Target, Staphylococcal accessory regulator Z: MKCHKEDAPLLGLMGQSMRLIGKRAQELYAEYDLNRAQSGILFALHQEDSMSQKELAKRLNVTPPSITSMIKKMEQEGYITRKADEQDQRVMRLTLAQKGKDCIDYVIKTAEKLEEIVFEGMTAEEKMLFRRLLLQILENLE

Starting minibinder: SSSGLSEEEKEEIRRIAGLLTEDAFALFREAFNNEKMSEDERDQAVAMKQLLSAMAAIMRALL

Backbone model:
């Protein structure tokens, strides 16, 4: 037999845990009206304070025509702003507007709430051990 | 800074945050480009993208 009994139950539990975490995330995030296509742009700009449209298209692996309409709509809805590059005013750089920052903050707070739900009932020592075990799994698979 | 983390722990945080970020962008591209995905599947993918992106952001704030 190729699988150990112990191996199969643990991987099954991990897979079910991730599926249920995803389902609960879907329920919690359903209360926030964020356009699916636009959230990738928001997080890219959150990670990089300012980006050109060309850089953003490359980061998201989408064509420039595809991203142009998304950017225009997001600017119209108040999520991002365009500013001329200080070194070359022909280059337009994209940054998060306050509405975009607030949206990101809400998404982050929701993730923190989900983590509290997922690990409810675990002690600090159990969470430390769980973290160590997960890091070992990641190391084994690299 | 406010972190009590070793340099090895900081590098591991950067690595894991990078992996989460790339997974989130992969889900974004799938949800954006796959016309055959059902509405429910798309909503689940978007939720997982948001979760992974938020977790990466939380981890980077530790640095």
């Amino acid at each position: 037999m190729k699988c150990h009994k112990e191996d199969a139950p643990l991987l099954g539990l991990m897979g079910q845990s991730m599926r249920l975490i995803g389902k609960r995330a879907q329920e919690l995030y359903a209360e926030y009206d964020l356009n699916r296509a636009q959230s990738g742009i928001l997080f890219a700009l959150h990670q990089e304070d300012s980006m050109s449209q060309k850089e953003l298209a490359k980061r998201l692996n989408v064509t420039p025509p595809s991203i142009t309409s998304m950017i225009k709509k997001m600017e119209q809805e108040g999520y991002i702003t365009r500013k001329a590059d200080e070194q070359d005013q022909r280059v337009m750089r994209l940054t998060l507007a306050q509405k975009g920052k607030d949206c990101i903050d809400y998404v982050i707070k929701t993730a923190e709430k989900l983590e509290e739900i997922v690990f409810e009932g675990m002690t600090a020592e159990e969470k430390m051990l769980f973290r160590r075990l997960l890091l070992q799994i990641l190391e084994n698979l690299e | 800074s406010s972190s009590g983390l070793s340099e090895e722990e900081k590098e591991e945080i950067r690595r894991i945050a990078g992996l989460l970020t790339e997974d989130a962008f992969a889900l974004f591209r799938e949800a954006f480009n796959n016309e055959k995905m059902s509405e429910d599947e798309r909503d689940q993918a978007v939720a997982m993208k948001q979760l992974l992106s938020a977790m990466a952001a939380i981890m980077r704030a530790l640095l």

All structures and binding outcomes here are predicted by computation, not measured in a laboratory.

## Design 1: A47V+L51A

A47V+L51A changes the binder's second helix. The starting design has no reliable placement on the target, so neither old residue has contacts to report. The result is a poorer predicted binder, and both replacements are dropped. Its placement is also uncertain, leaving the loss unexplained.

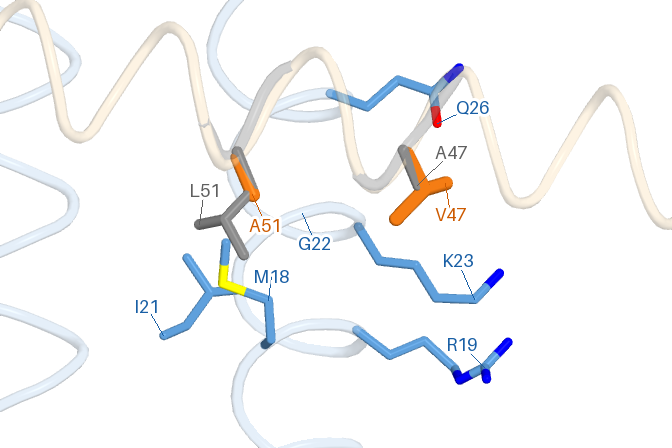
A47V+L51A, with the old binder laid onto the new pose, old side chains in gray, new ones in orange, and target residues including M18, I21, G22 and Q26 in blue. In every panel, a dashed line is a polar contact in that particular model; some don't hold up in repeat predictions, and the text doesn't count them.

## Design 2: K49M

K49M replaces a second-helix lysine whose contacts in the starting design are likewise unknown. This is a far better predicted binder and becomes the best design so far. The binder now has a defined placement, with its M49 against target S39. Methionine keeps a long, flexible side chain without the charge, so it is probably easier to bury here.

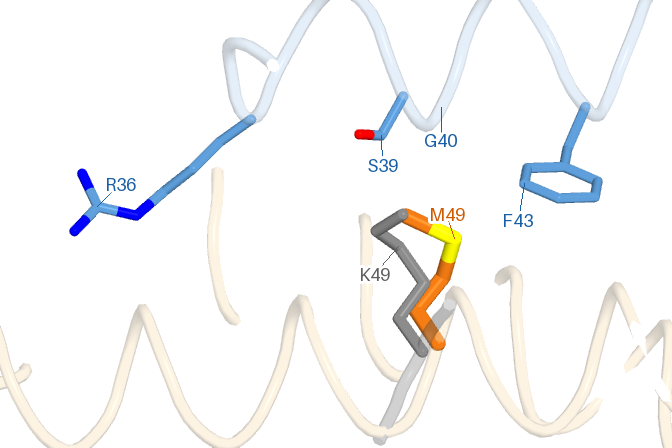
K49M with target R36, S39, G40 and F43.

## Design 3: S53A+M55Q

Before S53A+M55Q, binder S53 rests on target F43, and binder M55 on target A111. The pair gives a better predicted binder and is carried forward. A53 stays on target F43, Q55 only grazes target A111 and E115, and binder E39 gains a backbone hydrogen bond to target R36. Alanine favors a helix and may suit the aromatic ring better than a hydroxyl does, but neither replacement is tested alone.

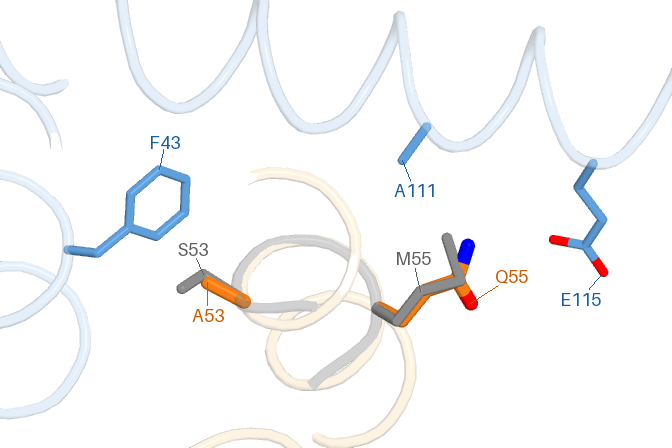
S53A+M55Q with target F43, A111 and E115.

## Design 4: D43E+Q50M+A53N

D43E+Q50M+A53N alters three interface residues. Binder D43 forms a salt bridge with target R36, Q50 lies against target Y29 and hydrogen bonds to target S39, and A53 meets target F43. The design is neither a better nor a poorer predicted binder and is not kept.

E43 now hydrogen bonds to target Q26, M50 contacts target Y29, Y32, F43 and V107, and N53 remains on target F43. Binder E39 loses its backbone bond to target R36. Added nonpolar contact may offset the lost polar interactions.

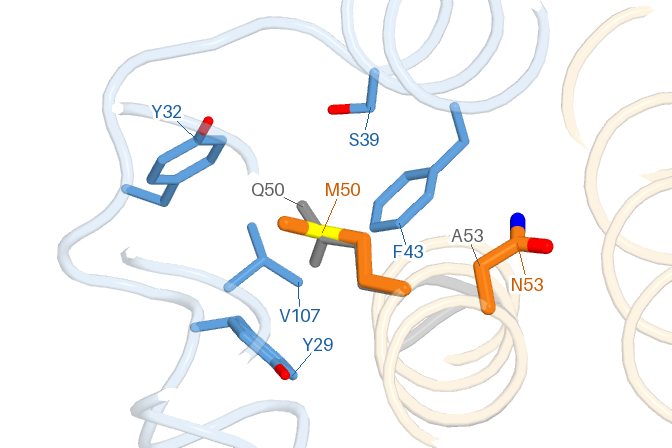
Q50M+A53N with target Y29, Y32, S39, F43 and V107.

## Design 5: V46I+L62K

V46I+L62K changes binder V46, which leans on target R36, and binder L62, which has no lasting target contact. A better predicted binder results, and both replacements stay. I46 still meets target R36, while K62 remains off the interface. Isoleucine may cover the arginine's hydrocarbon stem more fully, and lysine may suit an exposed helix end, but the unchanged contacts do not settle the cause.

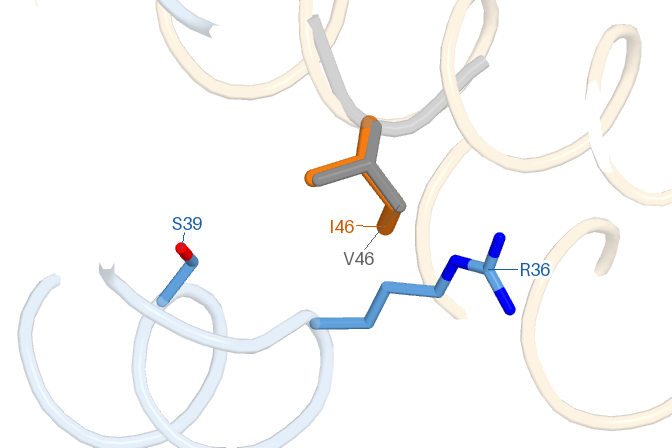
V46I with target R36 and S39.

## Design 6: L51I

L51I moves the branch in a binder side chain that sits against target A111 and L114. This design is a poorer predicted binder, so leucine stays. I51 keeps both contacts and adds target A25 and Y29, but binder A57 loses target I108. The new shape may shift how the helix sits, so touching more residues need not mean a better fit.

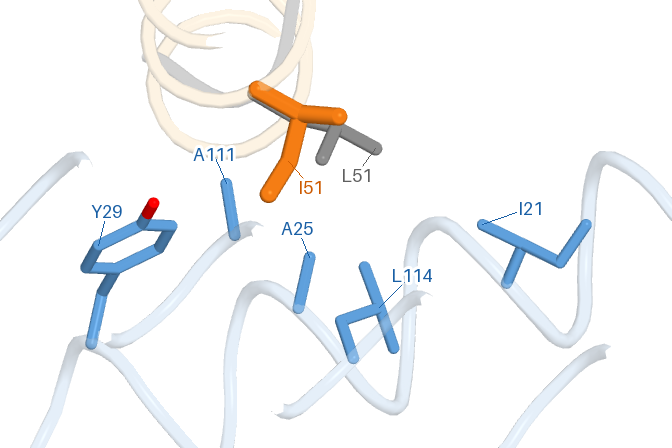
L51I with target I21, A25, Y29, A111 and L114.

## Design 7: A26K+L51V+L52Y

In A26K+L51V+L52Y, only binder L51 starts with steady contacts, to target A111 and L114. The combination is a better predicted binder and becomes the best design so far.

V51 retains target L114, Y52 brushes target M18, and K26 stays off the interface. Binder F25, F28 and Q44 gain contacts with target Q47, V62 and G22, respectively. Binder A57 again loses target I108, so that loss alone is unlikely to explain design 6. The smaller valine may let both helices settle differently, though its share of the gain is not isolated.

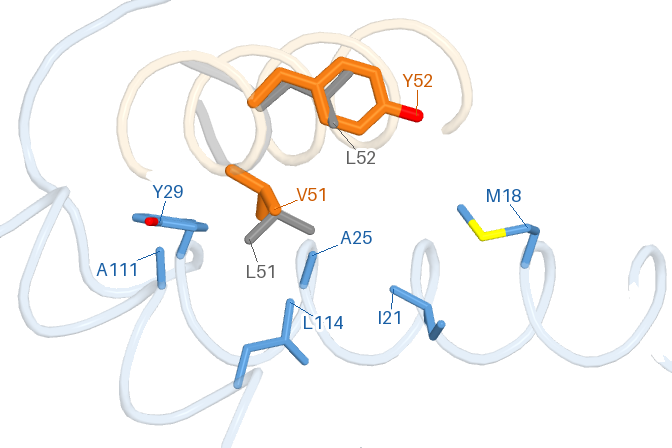
L51V+L52Y with target M18, I21, A25, Y29, A111 and L114.

## Design 8: D40E+A54S

D40E+A54S lengthens binder D40, which hydrogen bonds to target Q26, and adds a hydroxyl to binder A54, which touches target V107 and I108. It is about as good a predicted binder as the best design so far and is not adopted. E40 only skims target Q26, S54 keeps just target I108, and binder E12 leaves target L135. The lost contacts may contribute little.

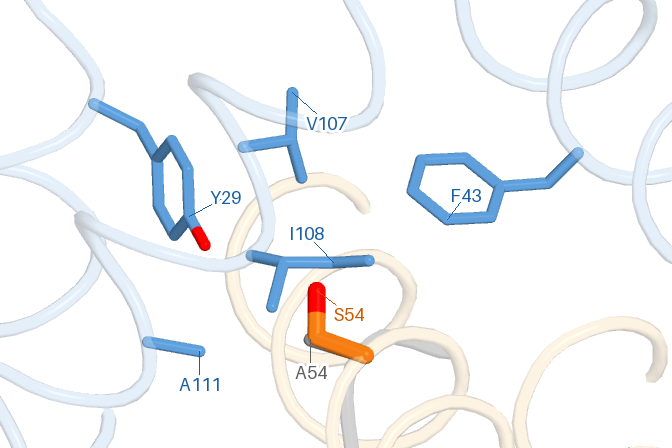
A54S with target Y29, F43, V107, I108 and A111.

## Design 9: A47L+A53Y

A47L+A53Y enlarges two binder alanines: A47, nestled against target A25, Q26 and Y29, and A53, on target F43. The result is a far poorer predicted binder and is discarded.

L47 loses target A25, while Y53 contacts target F43 and hydrogen bonds to target H46 and the Q47 backbone. On the first helix, binder T21 and A24 lose target Q47 and F43, and binder I16 slips from target L135 to L138. The added bulk probably displaces that helix, although either replacement could be responsible.

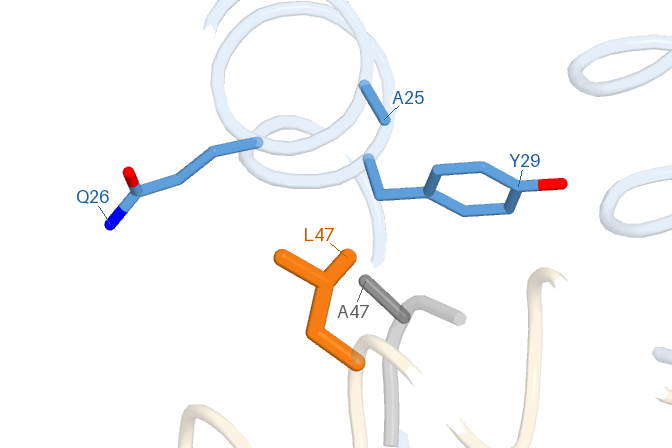
A47L with target A25, Q26 and Y29.

## Design 10: N33T+I46T

N33T+I46T replaces binder N33, which hydrogen bonds to the backbone of target N61, and binder I46, which lies along target R36. This makes a poorer predicted binder, and neither threonine is kept.

T33 loses the bond and only grazes target V62, while T46 stays on target R36. Binder F32 gains target S66 and I67, but binder T21, A24 and F25 lose packing around target F43 and Q47. The missing bond, a more polar position 46, or both may account for the decline.

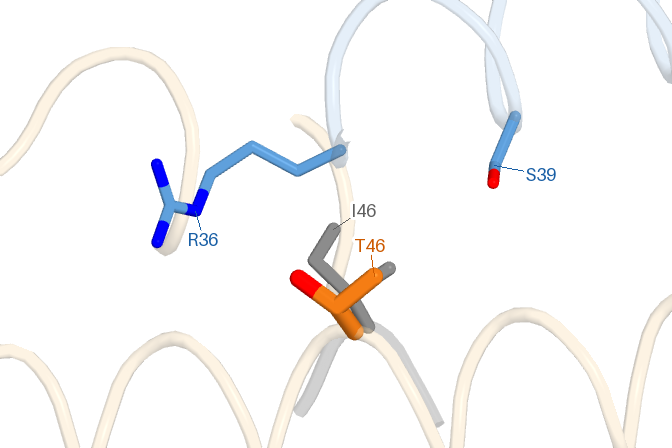
I46T with target R36 and S39.

## Design 11: F25E+E39R

F25E+E39R affects both helices. Binder F25 sits among target F43, A44, Q47, R59 and L60, and binder E39 holds target R36 through a salt bridge and a backbone hydrogen bond. The design is a poorer predicted binder and is set aside.

E25 forms a salt bridge with target R59 and still touches L60, but gives up the rest of that patch. R39 has no steady partner. The new bridge probably cannot make up for removing an aromatic ring and placing a positive charge near target R36.

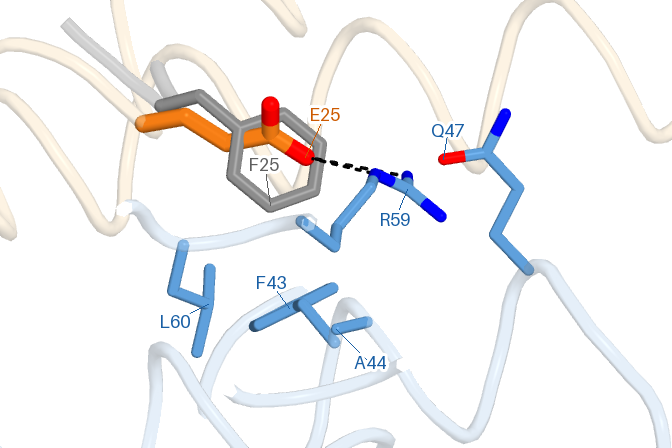
F25E with target F43, A44, Q47, R59 and L60.

## Design 12: A24V+I46H+Q55N

Before A24V+I46H+Q55N, binder A24 meets target F43, I46 meets target R36, and Q55 lightly touches target E115. Together the replacements give a far poorer predicted binder, and none is retained.

V24 stays on target F43, H46 contacts target N35 and R36 and hydrogen bonds to target S39, and N55 loses touch. Binder F28 gains target R36, but binder F25 loses target F43 and Q47, and binder E39 loses its backbone bond. Larger residues at 24 and 46 may crowd out their neighbors.

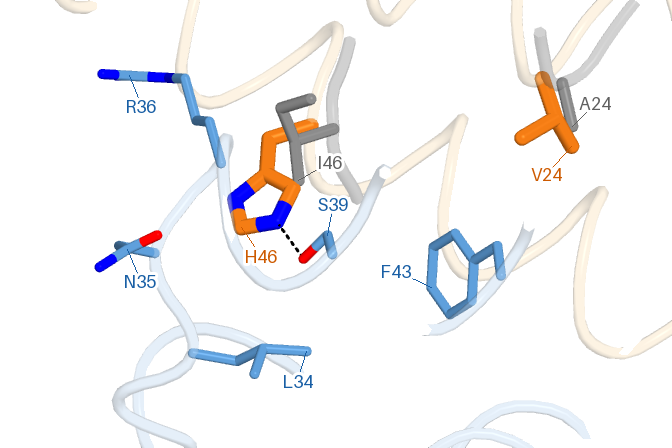
I46H+A24V with target L34, N35, R36, S39 and F43.

## Design 13: I16L+E22I

I16L+E22I changes the first helix, where binder I16 touches target L135 and binder E22 forms a salt bridge with target R59. It is a poorer predicted binder, so the best design so far stands. L16 keeps its partner, whereas I22 has none, and binder E12 and F25 lose target L135 and Q47, respectively. The missing salt bridge is a plausible cause, though it is not tested separately.

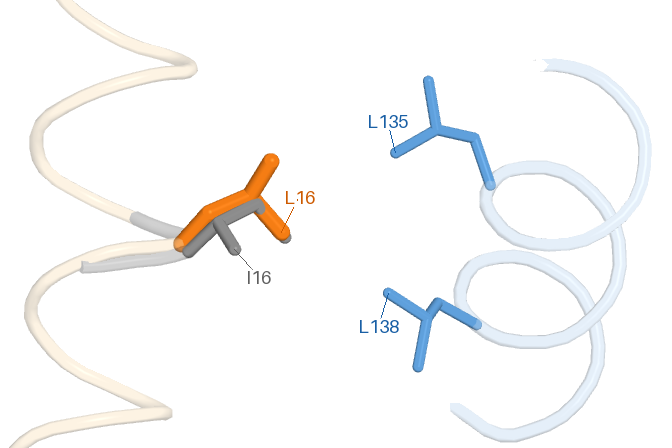
I16L with target L135 and L138.

## Design 14: D43M+I46W+I58K

D43M+I46W+I58K runs along the second helix. Binder D43 touches target Q26 and pairs with the charge of target R36, I46 rests on that arginine, and I58 contacts target I108 and E112. The outcome is a poorer predicted binder, which is not carried forward.

M43 keeps only target Q26, and W46 spreads over target N35, R36, A37 and S39. K58 trades its packing for a salt bridge with target E112. Binder E12, T21 and A24 also lose packing, suggesting that the new contacts come at a cost to the wider fit.

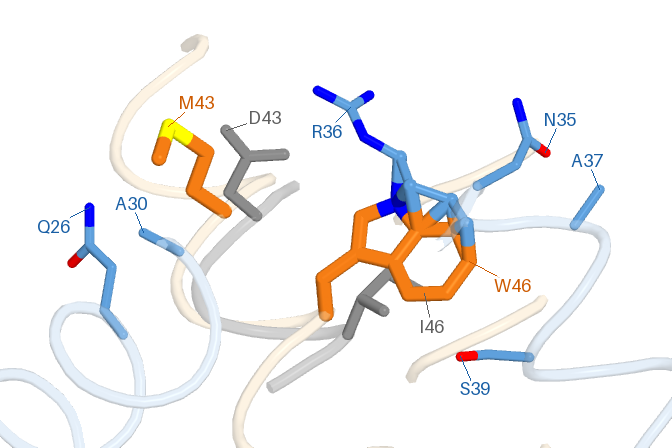
I46W+D43M with target Q26, A30, N35, R36, A37 and S39.

## Design 15: R15H

R15H replaces the binder arginine that forms a salt bridge with target E142. The design is a comparable predicted binder, and arginine stays. H15 hydrogen bonds to the same glutamate, so a polar partner may be enough here.

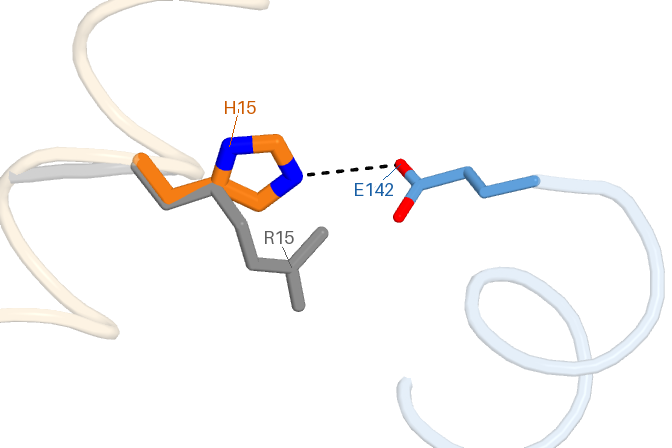
R15H with target E142.

## Design 16: L19M+E39A+V51A

In L19M+E39A+V51A, binder L19 starts out grazing target E142, E39 has its salt bridge and backbone bond to target R36, and V51 touches target L114. This is a far poorer predicted binder and is dropped.

Neither M19 nor A39 holds a target contact, and A51 only brushes target Y29. Binder I16, A24 and F25 lose target L135, F43 and Q47, respectively. Removing a charged anchor and a nonpolar contact together probably loosens both helices.

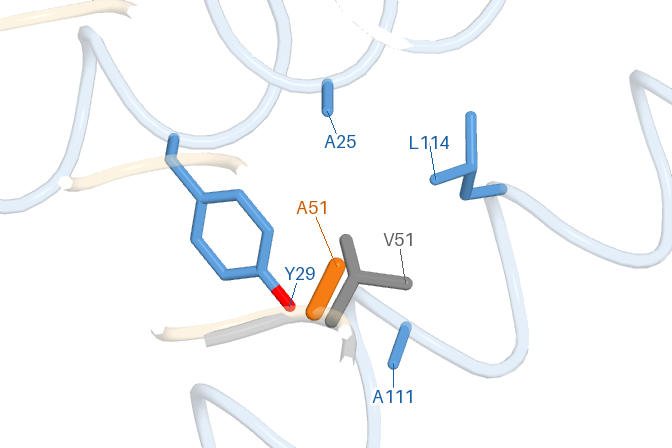
V51A with target A25, Y29, A111 and L114.

## The best design overall

Design 7 is the best overall and a far better predicted binder than the start, with a confidently modelled interface. It carries A26K+V46I+K49M+L51V+L52Y+S53A+M55Q+L62K.

Final sequence: SSSGLSEEEKEEIRRIAGLLTEDAFKLFREAFNNEKMSEDERDQAIAMMQVYAAQAAIMRAKL

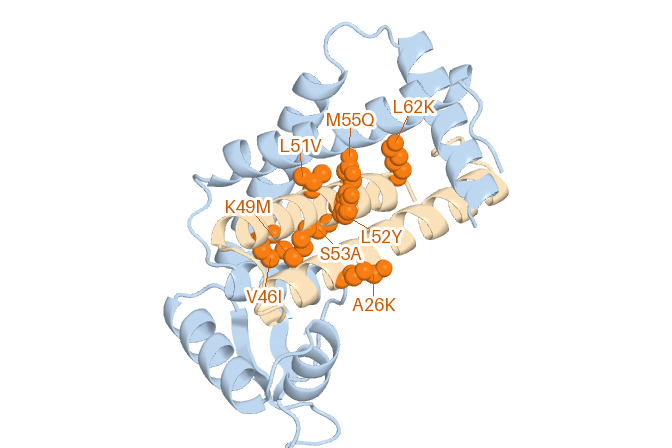
The final complex, with the target in pale blue, the binder in pale orange, and side chains that differ from the start as orange spheres.

## What this target wants

On the binder's second helix, the predictions most clearly favor methionine over lysine at 49, against target S39, G40 and F43. They also favor medium-sized nonpolar residues at 46 and 51: isoleucine on target R36 and valine on target L114. Small residues appear to suit binder 47, beside target A25, Q26 and Y29, and binder 24 and 53, beside target F43.

On the first helix, binder F25, F28 and F32 lay aromatic rings across a surface that includes target A37, F43, L60 and V62, although only F25 is varied. The predictions also favor acids facing the target's arginines, with binder E22 at R59 and binder E39 at R36. Binder D43 pairs with target R36 too, but it appears tolerant of some change, as do binder 15, 40, 50 and 54.

The predictions disfavor bulk at binder 47 and 53, polar or aromatic residues at 46, isoleucine or alanine at 51, and removal of binder E22, F25 or E39. Apart from L51I, these warnings come from combined replacements, so individual blame is uncertain. Several poorer predicted binders gain local contacts while losing first-helix packing around target F43 and Q47, which suggests preserving that packing before adding more.